A threonine at the start of a helix marked the middle of the binding site on the target, a bacterial DNA-binding transcriptional regulator with an XRE-family helix-turn-helix domain. On one side lay a hydrophobic helical surface, and on the other a tyrosine-rich N-terminal loop.

Target sequence: MINTNYEYYEDYEITRSDRWSIADRIRQSRESKNLTKTEMADLLDMTSDNYTRIESGRQLCTTTNLIKICRILGVSADYLLFAGTEDGFVAEVRMLFKGRDEKELKKGINILKAYFGTESERNE

Starting binder, an 85-residue minibinder: MTKEEMAEFREFAKELAKLAVEYGISFETVHEILRAYVEEVLAAYEFESEEDYERKLDAILWHGLIVFNLAAREERARRAREARQ

Predicted complex (target, then binder):
Amino acid sequence: MINTNYEYYEDYEITRSDRWSIADRIRQSRESKNLTKTEMADLLDMTSDNYTRIESGRQLCTTTNLIKICRILGVSADYLLFAGTEDGFVAEVRMLFKGRDEKELKKGINILKAYFGTESERNE
Amino acid sequence: MTKEEMAEFREFAKELAKLAVEYGISFETVHEILRAYVEEVLAAYEFESEEDYERKLDAILWHGLIVFNLAAREERARRAREARQ
């Protein structure tokens, strides 16, 4: 008997913006491992065209392939899915530190530690 | 899946997240558990093709994995706060 109450809701799907963010983190992780797209596709047992669509954000990988990607690239699902969601404040801090020499970085970190009372106080 | 079934699936994913953090259940095992749950629910439904079934199953699994991961992140944070006392 067919269940006529089946309701598939699009709000269960990953948005286009999320696909782009996930794909970009996959690309960065692959490049850090010095893997080509072709090598990555071979490891995932898929065509290079299919992999390229995933890494460009035009196609969301299956959940099974997400697991394989995490395994191959040595990254957590948490990183691939959510690394960008914390970036508003982190990105601002990163820009403040960008291009500064080591002495300036240490000075900035010490100011933040003094202001917030960080765990470095426990390590006297 | 009905709205009610989806709500129940979300609660299952959240509880699984607490267990996964507590017992160190691998992400691969979590995926298998969530897949089995959704397959059982979808057994009462009919689909246009095997491809249609797999596509819809995977979309629901993506949602469940998102819910799971957010809940696991929250549970890890809760435990870190408690460890600091």

All structures were predicted, and the changes in binding came from computational assessment of those interfaces rather than from measurement.

At the outset, binder His31 and Asp58 hydrogen-bonded to that threonine, target Thr63. Binder Trp62 lay against a patch including target Ile14, Leu60, Leu66 and Leu81, and hydrogen-bonded to the backbone of target Cys61. Each variant was built from and compared with the best design so far, called the working design.

## Variant 1

Leu61→Phe and Leu65→Tyr replaced neighboring leucines in the binder's third helix, both of which packed against target Thr63. With these substitutions in place, the target was predicted to be engaged far worse than by the working design, and they were discarded. No reliable binding mode emerged. Aromatic rings may have crowded the threonine, although neither substitution could be blamed individually.

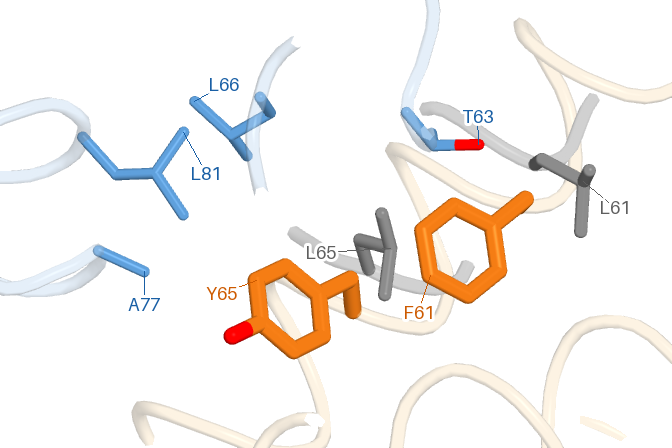
Leu61→Phe and Leu65→Tyr near target Thr63, Leu66, Ala77 and Leu81, with old side chains gray, new ones orange and target residues blue. Throughout, dashed lines are the polar contacts of just the one model drawn; the description keeps to bonds found in a majority of the models.

## Variant 2

His31→Tyr altered a second-helix residue that hydrogen-bonded to target Thr63 and packed against Thr63, Thr64 and Ile67. The substitution was predicted to be neutral for binding and was not kept. The tyrosine hydrogen-bonded to both threonines and still packed against Thr63 and Ile67, while binder Arg73 and Arg76 gained polar contacts with target Phe82 and Asp78, respectively. One polar ring apparently stood in for another, and the extra bonds brought no net benefit.

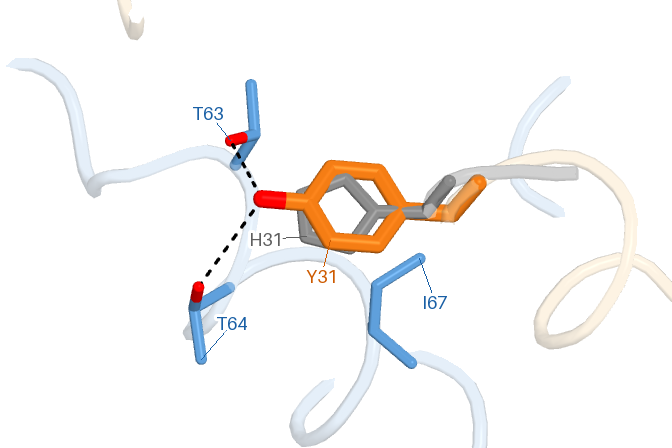
His31→Tyr beside target Thr63, Thr64 and Ile67.

## Variant 3

Tyr45→Phe changed a binder loop residue resting on target Asn3 and Tyr6, and Leu65→Trp enlarged a residue touching target Thr63. The double mutant showed diminished predicted binding and was set aside. Its placement on the target was uncertain. Excess bulk at position 65 was again plausible, but loss of the tyrosine hydroxyl could also have contributed.

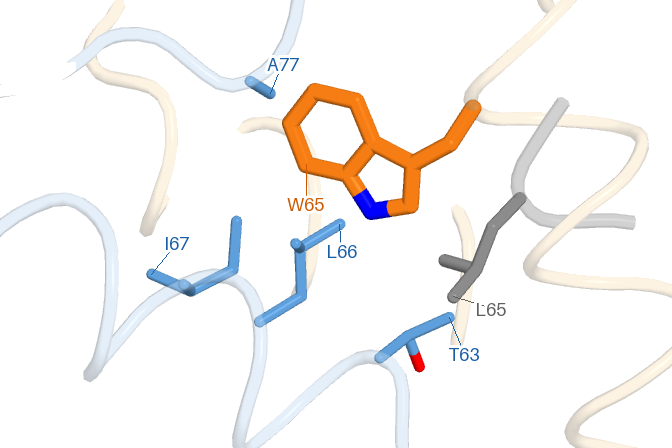
Leu65→Trp with target Thr63, Leu66, Ile67 and Ala77.

## Variant 4

Asn69→Leu and Ala77→Arg both fell in the binder's third helix, where the asparagine packed against target Leu81 and Phe82 and the alanine had no stable contact. When the pair was modeled, the complex was stabilized, and this variant became the working design. Leu69 packed against target Ala77 and Phe82, whereas Arg77 found no lasting partner. Replacing a polar amide on a hydrophobic surface was the likelier source of the gain, though it was not tested alone.

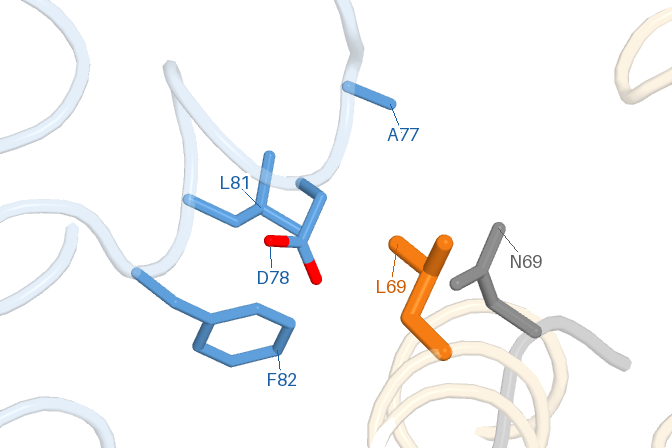
Asn69→Leu with target Ala77, Asp78, Leu81 and Phe82.

## Variant 5

Glu46→Gln neutralized a binder loop residue that grazed target Met1 and Ile2, and Leu70→Ile reshaped a third-helix residue lying on target Phe82. As far as predicted binding went, the pair was neutral, and it was not retained. The binder shifted, with Gln46 brushing target Tyr6 and binder Arg10 reaching target Tyr12. Ile70 still packed against Phe82, suggesting that either aliphatic isomer could cover the ring.

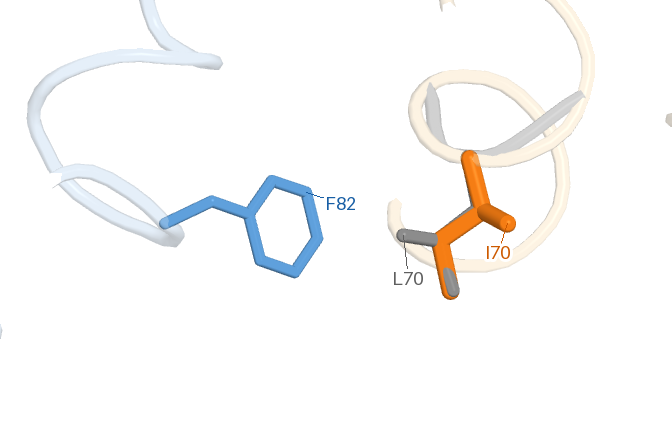
Leu70→Ile beside target Phe82, with the old binder superposed on the new pose.

## Variant 6

Met1→Tyr and Met6→Val modified the binder's N-terminus and first helix. Met1 only skimmed target Tyr6, and Met6 had no persistent contact in the working design. Compared with that design, the variant gave looser predicted binding and was dropped. In a shifted pose, both new residues packed against target Tyr8, and the Tyr1 backbone hydrogen-bonded to target Asn5. These added contacts did not explain the decline.

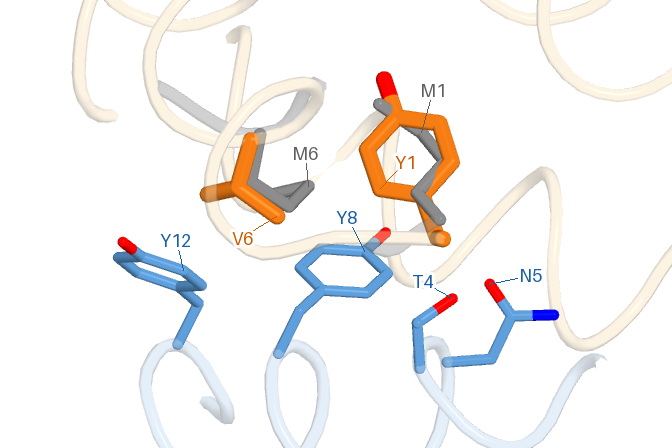
Met1→Tyr and Met6→Val near target Thr4, Asn5, Tyr8 and Tyr12, with the old binder superposed on the new pose.

## Variant 7

His31→Ile replaced the binder ring that hydrogen-bonded to target Thr63 and packed against Thr63 and Ile67. With isoleucine in place, the target was predicted to be engaged far worse, so histidine was kept. The binder moved, its Leu69 gaining contact with target Leu81, but Ile31 touched only Ile67. Since tyrosine had been tolerated, the position probably required a side chain able to reach Thr63 and hydrogen-bond to it.

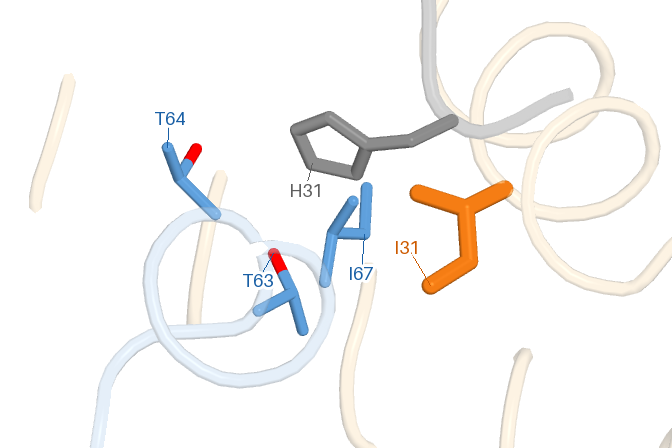
His31→Ile beside target Thr63, Thr64 and Ile67.

## Variant 8

Asp58→Pro and Arg81→Lys changed the binder's third helix. Asp58 packed against target Thr62 and hydrogen-bonded to the backbone and side chain of Thr63, while Arg81 had no regular partner. The combination was predicted to be strongly unfavorable for binding and was rejected. No dependable pose was obtained. Proline was the likelier cause, because it cannot reproduce the carboxylate's hydrogen bonds and tends to disrupt helices, but its effect was not isolated.

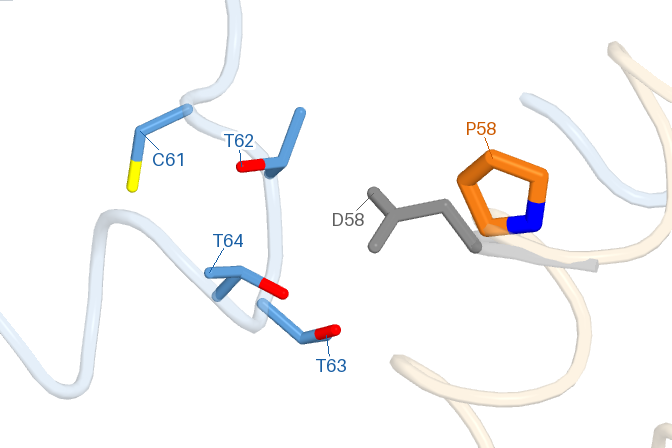
Asp58→Pro near target Cys61, Thr62, Thr63 and Thr64, with the variant superposed on the earlier design's pose.

## Variant 9

Lys3→Arg exchanged basic residues at a first-helix position without a stable target contact. The mutant preserved predicted binding and was not adopted. The pose shifted and Arg3 lightly touched target Tyr9, presumably too peripheral a contact to matter.

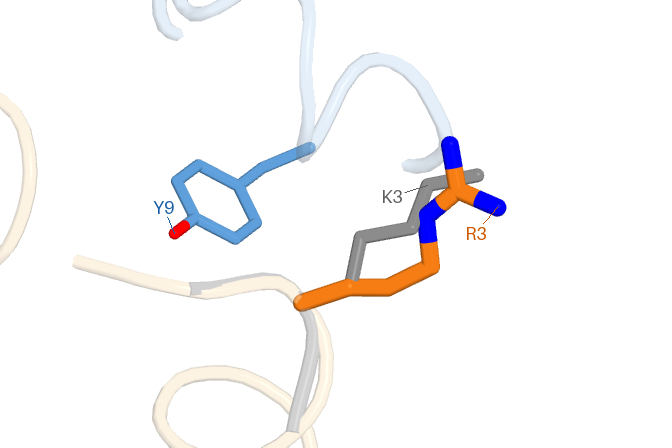
Lys3→Arg near target Tyr9, with the old binder superposed on the new pose.

## Variant 10

Phe47→Ile altered a binder loop residue with no consistent contact, and Leu65→His replaced a leucine packed against target Thr63. When both were modeled, the complex was destabilized, leaving the working design unchanged. Ile47 remained unengaged. His65 still touched Thr63, but the binder shifted and its His31 lost the hydrogen bond to that threonine. A ring at position 65 may have disturbed this neighboring interaction.

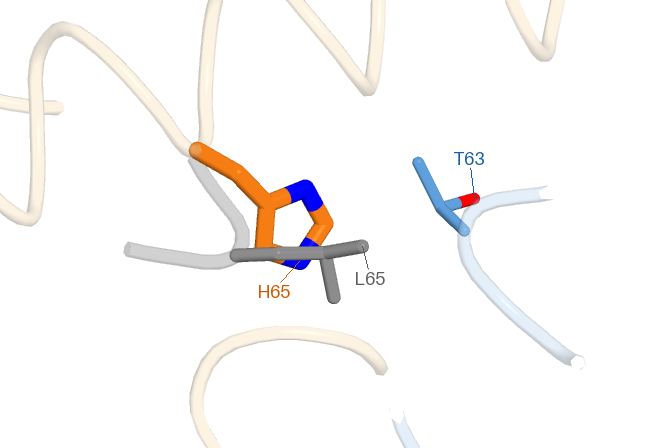
Leu65→His beside target Thr63.

## Variant 11

Phe47→Ile was next made alone, at the same non-contacting loop position. For predicted binding it was neutral, and it was not carried forward. The pose shifted, but Ile47 formed no lasting contact. This pointed to Leu65→His as the source of the preceding loss.

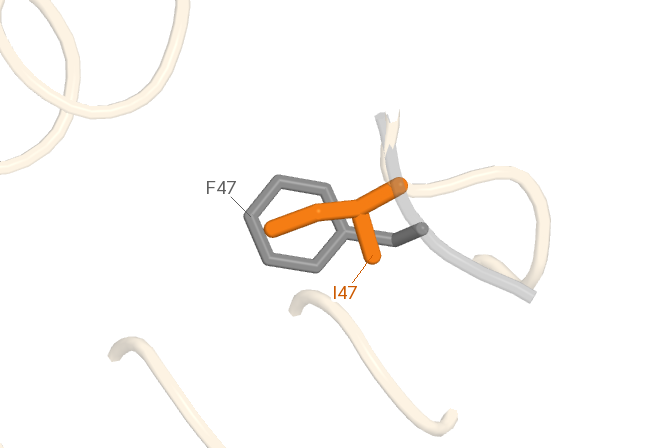
Phe47→Ile, with the old binder superposed on the new pose and no target residue close enough to be drawn.

## Variant 12

Tyr45→His and Phe47→Tyr changed the same binder loop, where Tyr45 now only grazed target Asn3 and Phe47 had no steady partner. Relative to the working design, the pair produced equivalent predicted binding and was not kept. Neither new ring held a contact in the shifted pose, suggesting that these side chains contributed little at this stage.

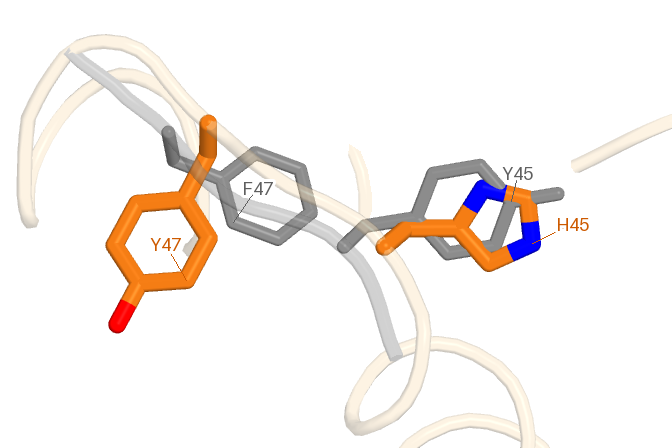
Tyr45→His and Phe47→Tyr, with the old binder superposed on the new pose and no target residue close enough to be drawn.

## Variant 13

Glu46→Asp shortened the binder loop residue that brushed target Met1 and Ile2, and Phe68→Tyr added a hydroxyl at a third-helix position lacking stable contacts. With both in place, the target was predicted to be engaged about as well as before, and the working design stood. After a shift, Asp46 packed against target Ile2 and binder Met6 against target Tyr8, while Tyr68 stayed unengaged. Added packing on the target's N-terminal loop seemed to count for little here.

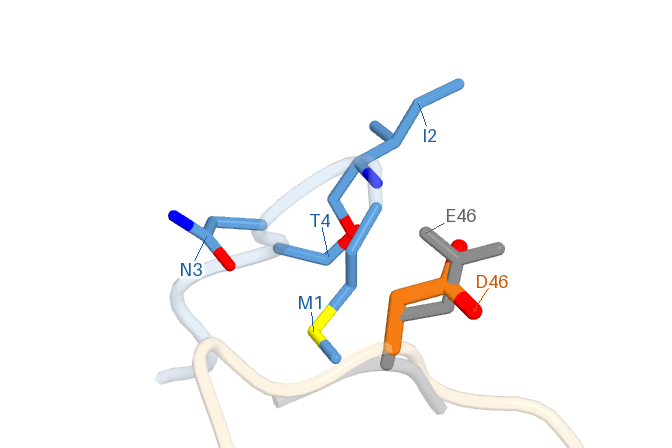
Glu46→Asp with target Met1, Ile2, Asn3 and Thr4.

## Variant 14

Met1→Val replaced the binder residue that skimmed target Tyr6, and Glu74→Met removed a third-helix charge with no steady contact. The pair was predicted to be unfavorable for binding and was discarded. The binder shifted, with Val1 grazing target Asn3 and Tyr8, and Met74 packing against target Glu92 and Leu96. The contacts offered no clear reason for the loss.

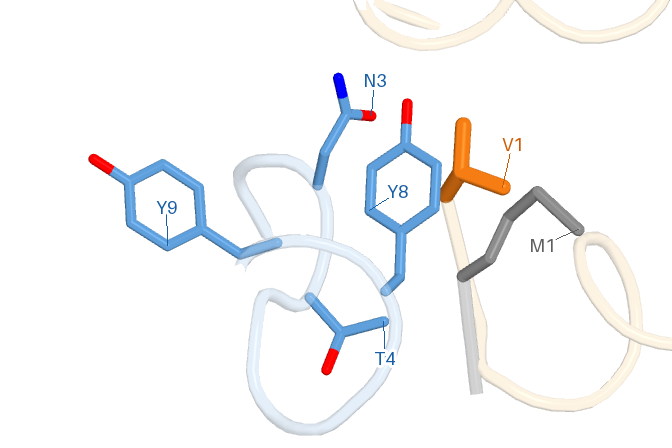
Met1→Val near target Asn3, Thr4, Tyr8 and Tyr9.

## Variant 15

Phe27→Glu placed a charge in the binder's second helix, where the phenylalanine packed against target Leu66, Ile67 and Ala77. The mutant showed enhanced predicted binding and became the working design. Glu27 packed against target Ser76 and Ala77 and hydrogen-bonded to the backbone of Ala77 and Asp78. These residues begin a helix, where free amide groups and the helix dipole suit a carboxylate, so capping probably outweighed the lost hydrophobic packing. As the pose shifted, binder Trp62 gained contact with target Thr62, binder Leu69 and Arg73 packed against target Asp78, and binder Leu65 left target Thr63.

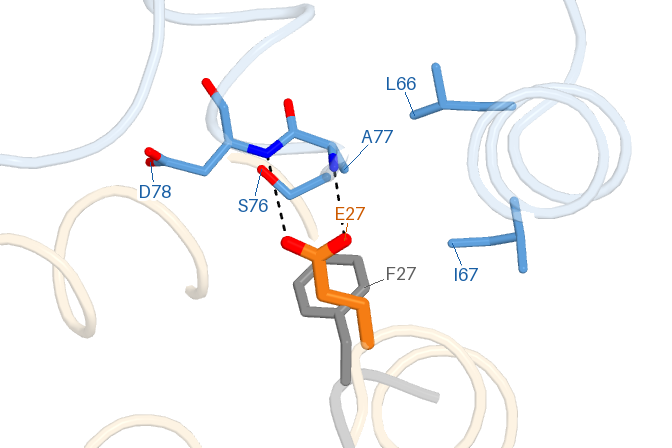
Phe27→Glu with target Leu66, Ile67, Ser76, Ala77 and Asp78.

## Variant 16

His63→Gln and Arg77→Ala changed the binder's third helix, the latter restoring the starting residue. His63 only brushed target Glu10 and Tyr12, and Arg77 only brushed target Glu86. When the pair was modeled, the complex was stabilized, and both substitutions were retained. Gln63 hydrogen-bonded to target Tyr8 and the backbone of Asp11 and Tyr12, and packed against Tyr8 and Glu10, whereas Ala77 had no stable contact. In the shifted pose, binder Lys3 and Lys56 packed against target Tyr9 and Tyr6, respectively, and binder Arg10 formed a salt bridge with target Asp11. A flexible amide that both donates and accepts hydrogen bonds plausibly organized this loop, although its contribution was not isolated.

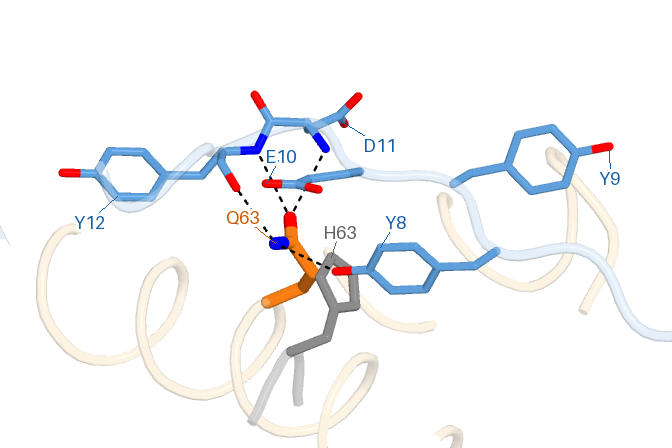
His63→Gln with target Tyr8, Tyr9, Glu10, Asp11 and Tyr12.

## The final design

Variant 16 was the best design overall, with a confidently modeled interface and far better predicted binding than the start. It differed from the starting binder by Phe27→Glu, His63→Gln and Asn69→Leu.

Final sequence: MTKEEMAEFREFAKELAKLAVEYGISEETVHEILRAYVEEVLAAYEFESEEDYERKLDAILWQGLIVFLLAAREERARRAREARQ

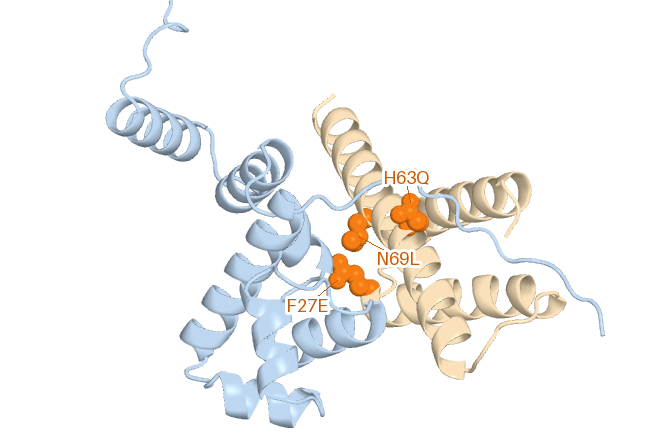
The whole final complex, with the target pale blue, the binder pale orange and side chains differing from the start shown as orange spheres.

At the center of the site, the predictions favored hydrogen-bonding partners for target Thr63: histidine or tyrosine at binder position 31 and aspartate at 58. Binder Trp62 covered the adjacent hydrophobic patch, and binder Glu28 paired with target Arg71, although neither was varied. Target Phe82 suited aliphatic side chains, with leucine at binder position 69 and leucine or isoleucine at 70, while binder Arg73 and Arg76 formed salt bridges with target Asp78. Exposed target backbone was best met by polar groups, namely glutamate at binder position 27 for Ala77 and Asp78 and, less certainly, glutamine at 63 for Asp11 and Tyr12.

The predictions disfavored isoleucine at binder position 31 and rings at 65. From paired substitutions only, they also cautioned against proline at 58, phenylalanine at 61 and replacing binder Met1. Changes at binder positions 3 and 45 to 47 generally offered little. Overall, the models favored preserving the arrangement around target Thr63 and matching the surrounding surface with aliphatic packing and well-placed backbone hydrogen bonds.